Designing a minibinder against a polyketide cyclase

The target is a polyketide cyclase from Gemmatimonadota, possibly a single domain of the full protein.

Target sequence: MLRYEESIAIQRPVDDVFDYMQDIHREHEWQPNLREAEQIPVGEPGVGTVRRYVSEFMGKRFENVYINTVYEPSQKVAYKTAPDSDTQAVGEIIWESVEGGTKVTMRVEADLGGLLRFVPNSLVLSLARKELLETLGRLKAILETDG

The starting binder, 94 residues long: GMLDYDDLTPEEQEEYDALYREQIALFEAMSDEDVEEQARNMFAFARAVFGGDTSGPFAEYANRDKFSQDTLIIIQADADAIEEIAEERRRRRQ

The site comprises a mostly helical stretch of the target from L115 to E134 and the neighbouring target residues M58, G59 and K60. All structures and binding changes here are computed, not observed in an experiment.

Mutations are always in the binder. Each trial modifies the reference, the best design so far, and is compared with it.

Trial 1. Binder F27, in helix 1, rests against target S122. What would you expect from F27Y?

Result: Expect much weaker binding. The variant has no reliable predicted placement on the target, so its contacts are unknown. There may be no room for the added hydroxyl.

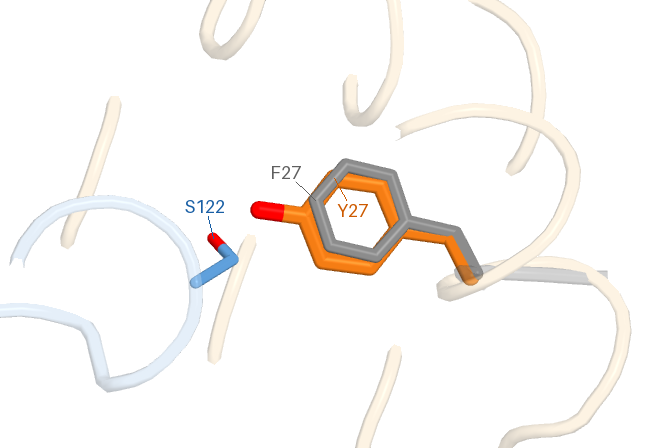
F27Y beside target S122, with the old side chain gray, the new one orange and target residues blue. These views use one predicted model apiece and draw its polar contacts as dashes; the text counts only contacts that most of the models share.

Trial 2. Binder loop residue S68 grazes target K130, while T71 in helix 3 grazes target L127 and K130. Is S68Y with T71Q an upgrade or a downgrade?

Result: A large predicted downgrade, again without a trustworthy pose. Both replacements are bigger and could crowd the area around K130, but their effects cannot be separated.

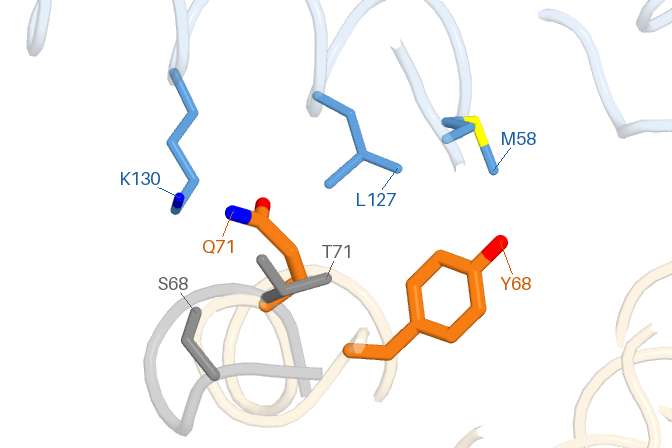
S68Y and T71Q with target M58, L127 and K130.

Trial 3. Binder D70, in helix 3, lies near target E134, which is also negative. Does D70E leave binding unchanged?

Result: No, predicted binding goes down, and the pose becomes uncertain. Glutamate keeps the charge and adds reach, perhaps bringing the two acids closer.

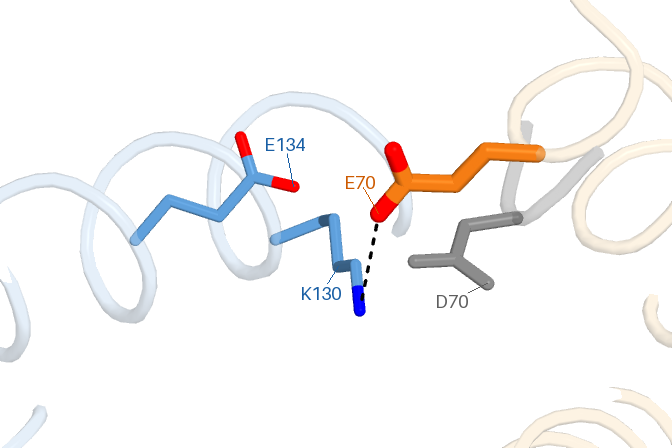
D70E with target K130 and E134.

Trial 4. Binder L26, in helix 1, makes only glancing contact with target S122. Does L26F make the binder stick better?

Result: No, it is predicted to bind worse, with no dependable pose. As in trial 1, extra bulk near S122 may be hard to accommodate.

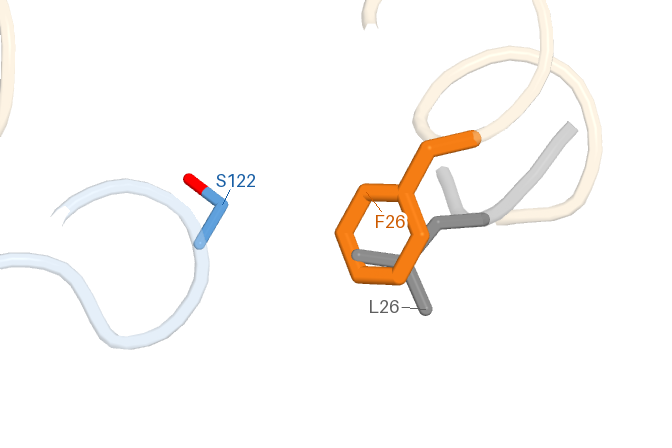
L26F with target S122.

Trial 5. Binder F27 sits against target S122, and N41 in helix 2 against target P120. Is F27Q with N41S worth synthesizing for tighter binding?

Result: Yes, likely worth it, as predicted binding improves. Q27 only brushes S122, and S41 stays on P120. Target S126 now hydrogen bonds to binder D78 instead of Q23. Binder Q38 leaves P120, and D78 loses its bond to the target L123 backbone. Less bulk may let the helices settle better, though neither mutation is tested alone. Both enter the reference.

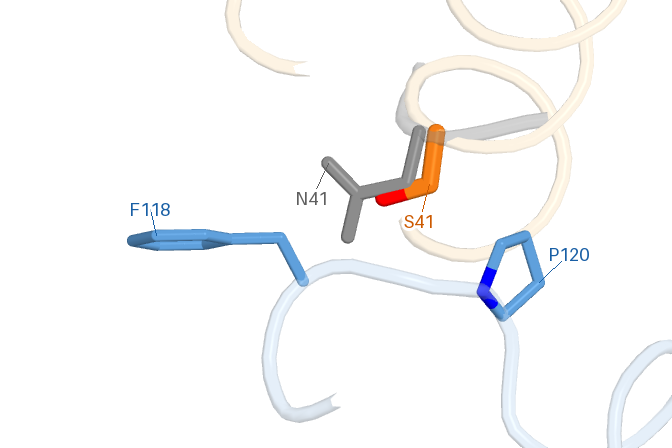
N41S with target F118 and P120.

Trial 6. Binder Q38 in helix 2 hydrogen bonds to target S122, while T71 and D78 in helix 3 do so to target K130 and S126, respectively. What would you expect from Q38D, T71D and D78H together?

Result: Expect stronger binding. D38 touches target P120, and D71 meets target L127 and forms a salt bridge with K130. H78 lies against target S122 and L123, hydrogen bonding to the S122 backbone. Binder S41 gains a bond to the target F118 backbone, although binder E22 loses its salt bridge with target R129. The new charge pair and the histidine's mix of packing and polarity plausibly help. All three mutations are carried forward.

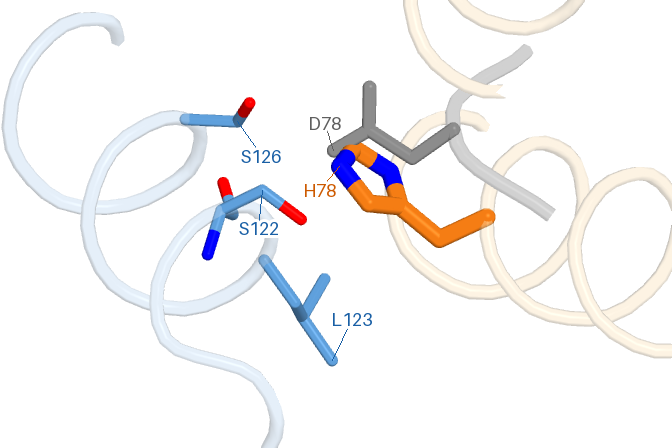
D78H with target S122, L123 and S126.

Trial 7. Binder D38 touches target P120, and H78 holds target S122 and L123. Is D38F with H78L an upgrade or a downgrade?

Result: A predicted downgrade. The binder shifts, placing F38 on target L115, F118 and V119, and L78 on target V119 and P120. Leucine cannot replace the histidine's hydrogen bonding, and the added hydrophobic surface may favor a different, poorer fit.

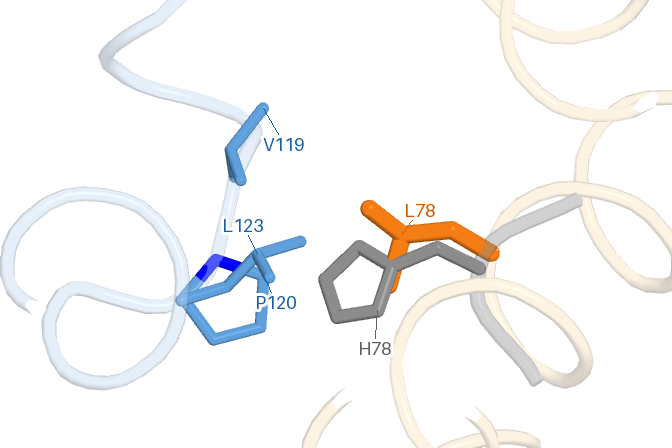
H78L with target V119, P120 and L123.

Trial 8. Binder D38 meets target P120. In the binder's loop, F58 covers target L115, F118 and V119, and S68 hydrogen bonds to target K130. Do D38Y, F58Y and S68T together leave binding unchanged?

Result: No, predicted binding falls sharply. In a new pose, Y38 takes over F118 and V119, Y58 moves to target M58 and G59, and T68 has no lasting contact. The ring at 38 may compete for the patch that binder F58 normally occupies.

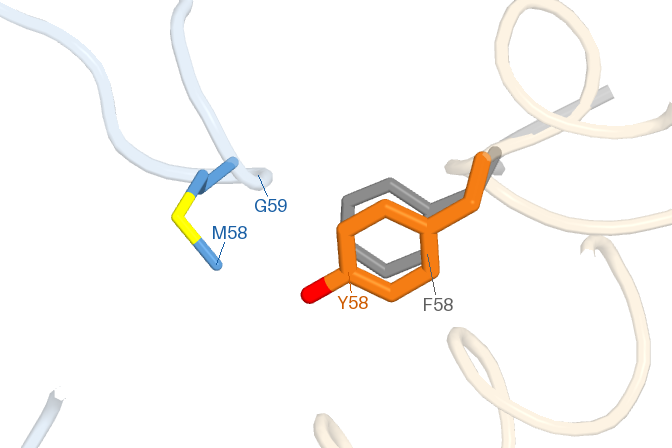
F58Y with target M58 and G59.

Trial 9. In the binder's loop, P57 grazes target L115, E60 touches L115 and forms a salt bridge with target K60, and F67 rests on target M58. Do P57L, E60G and F67M make the binder stick better?

Result: No, predicted binding is far worse. L57 reaches target F118, but G60 loses the salt bridge and M67 scarcely reaches M58. Removing a proline and adding a glycine could also loosen the loop.

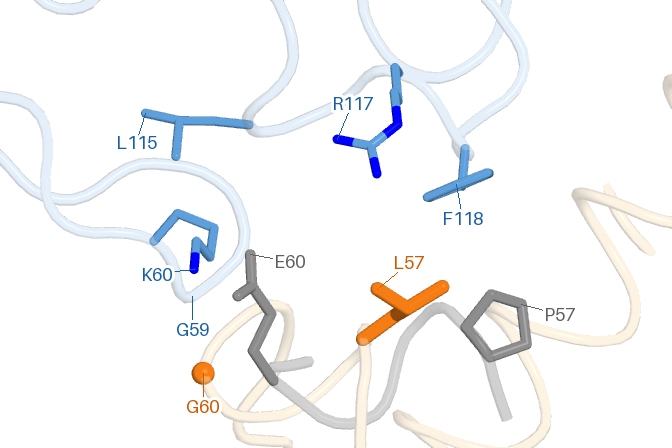
P57L and E60G with target G59, K60, L115 and F118.

Trial 10. Binder D38 touches target P120, F45 in helix 2 spans target M58, V119 and L123, and D71 lies on target L127 while pairing with K130. Is the combination D38Y, F45L and D71Y worth synthesizing?

Result: No, it probably binds much worse. Y38 stays on P120, but L45 only skims L123. Y71 keeps L127 and hydrogen bonds to target E131, giving up the salt bridge. Losing both the central ring and the charge pair probably outweighs that new bond.

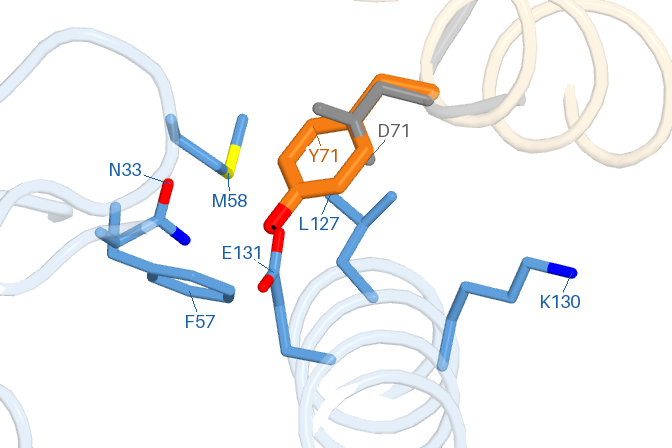
D71Y with target L127, K130 and E131.

Trial 11. Binder loop residue K66 touches target G59 and forms a salt bridge with target E56. What would you expect from K66F?

Result: Expect roughly unchanged binding. F66 lies against target M58 and G59, while binder F45 loses touch with M58. The new packing may simply offset what is lost. The reference keeps K66.

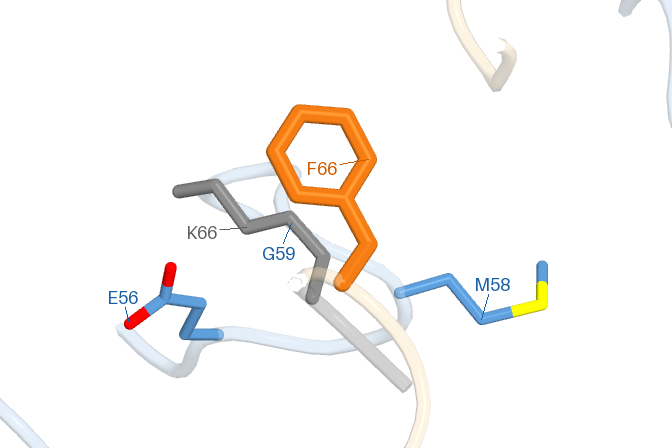
K66F with target E56, M58 and G59.

Trial 12. Binder loop residue S68 hydrogen bonds to target K130. Is S68D an upgrade or a downgrade?

Result: A predicted upgrade. D68 forms a salt bridge with K130, which binder D71 also holds. Attraction to the lysine apparently outweighs the like charge of nearby target E134. Binder Y61 regains a hydrogen bond to the target M58 backbone, while the salt bridge from binder K66 to target E56 disappears. This single mutation joins the reference.

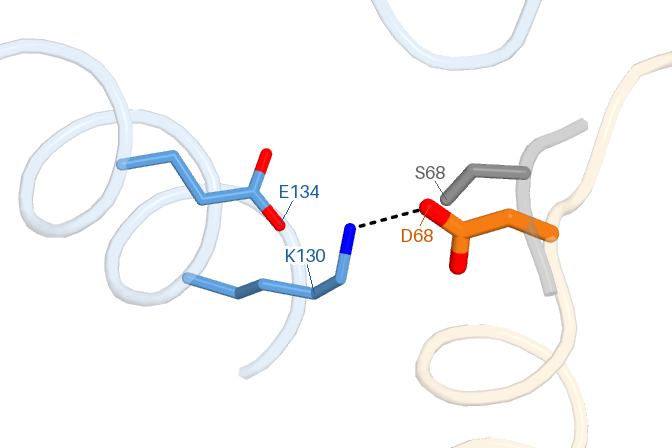
S68D with target K130 and E134.

Trial 13. Binder P57 brushes target L115, F58 covers target L115, F118 and V119, and I82 in helix 3 rests on target P120. Do P57Y, F58W and I82V together leave binding unchanged?

Result: No, predicted binding drops steeply. Y57 touches F118 and hydrogen bonds to the L115 backbone, but W58 misses L115 and the shorter V82 loses P120. Binder Y61 and F67 also lose their holds on target M58, suggesting that the larger rings displace the loop.

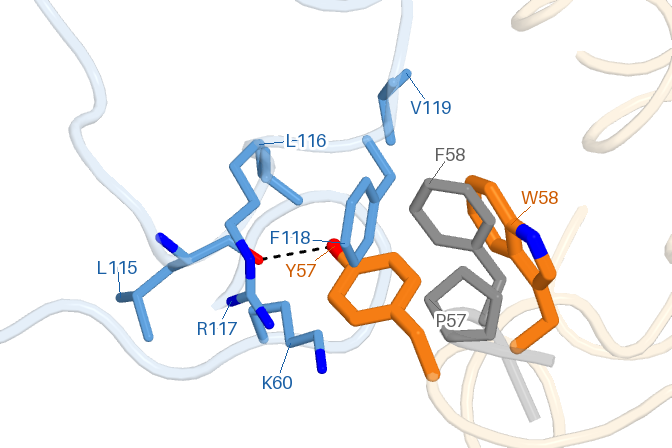
P57Y and F58W with target L115, F118 and V119.

Trial 14. Binder M42, in helix 2, lies against target P120 and L123, and F58 against target L115, F118 and V119. Does M42A with F58E make the binder stick better?

Result: No, it is predicted to bind far worse. A42 hardly reaches P120, and E58 retains only F118. Alanine likely leaves a gap, while glutamate puts a charge against an oily surface. Either could be costly.

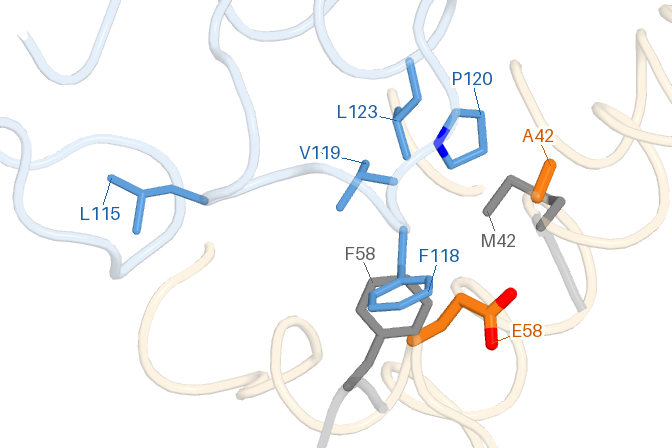
M42A and F58E with target L115, F118, V119, P120 and L123.

Trial 15. Binder D38 now only grazes target P120, and D68 pairs with target K130. Binder H78 sits on target S122 and L123 and hydrogen bonds to S122 and target S126. Is the combination D38H, D68T and H78E worth synthesizing?

Result: No, it probably binds much worse. No reliable pose emerges, so contacts cannot explain the loss. Removing the charge that helped in trial 12 is one plausible contributor.

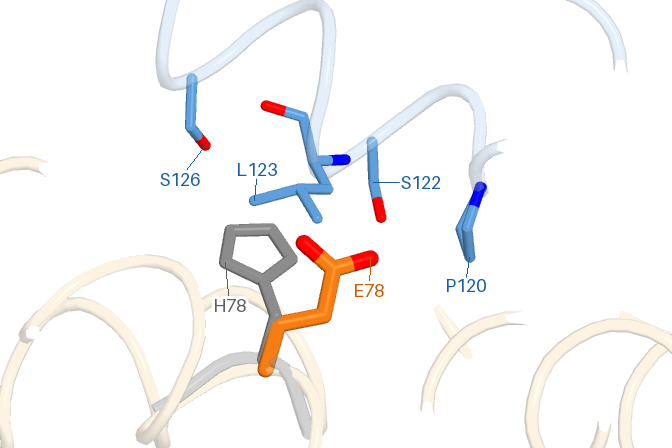
H78E with target P120, S122, L123 and S126.

Trial 16. Binder D38 lightly touches target P120, and I74 in helix 3 lies against target L127 and K130. What would you expect from D38F with I74D?

Result: Expect much weaker binding. The binder repositions, with F38 on target F118 and V119 and D74 hydrogen bonded to target S122. Aspartate is a poor match for L127, and the ring at 38 may again pull the binder out of place.

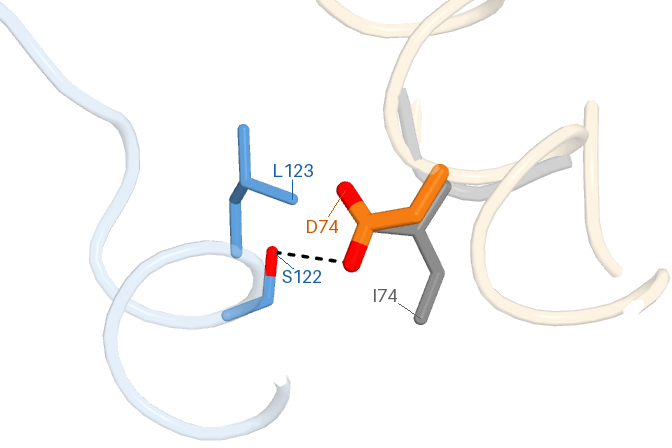
I74D with target S122 and L123.

Trial 17. Binder Q23, in helix 1, hydrogen bonds to target S122. Is Q23K an upgrade or a downgrade?

Result: Neither; the prediction is a sideways move. K23 keeps the hydrogen bond and adds some packing on S122, so either long polar side chain seems to serve. The reference keeps Q23.

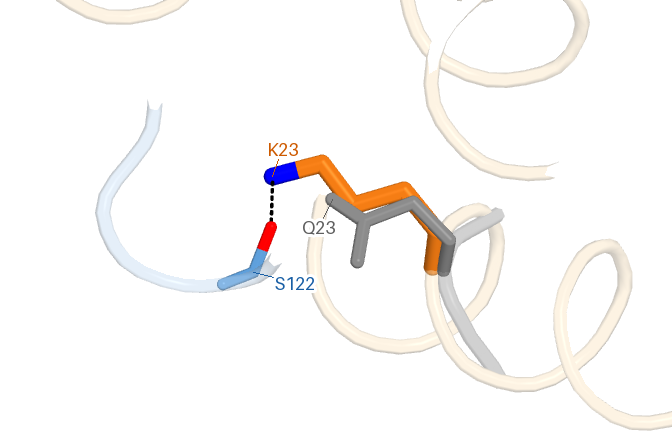
Q23K with target S122.

The best design overall comes from trial 12 and carries F27Q, Q38D, N41S, S68D, T71D and D78H. It is predicted to bind far better than the start, with a confidently modelled interface.

Final sequence: GMLDYDDLTPEEQEEYDALYREQIALQEAMSDEDVEEDARSMFAFARAVFGGDTSGPFAEYANRDKFDQDDLIIIQAHADAIEEIAEERRRRRQ

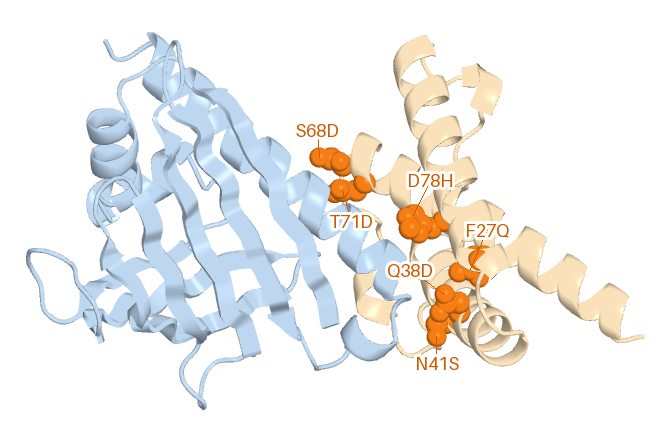
The final complex, with the target pale blue, the binder pale orange and side chains that differ from the start as orange spheres.

For this target, the predictions favor substantial hydrophobic side chains over its nonpolar surface. Binder F58 covers target L115, F118 and V119, while binder M42, F45, I75 and I82 share target M58, V119, P120 and L123. Binder F67 also meets target M58, and I74 meets target L127.

Around that surface, the predictions favor matched polar groups: aspartates at binder 68 and 71 for target K130, glutamate at binder 60 for target K60, and histidine at binder 78 for target S122 and S126. Of these, only D68 is shown to help on its own. Binder positions 23 and 66 tolerate the substitutions tried.

The predictions argue against more bulk at binder 26 or 27 and a longer acid at 70. They also discourage rings at 38, replacing F58, and shrinking or charging the hydrophobic contacts, although those warnings rest on combined mutations.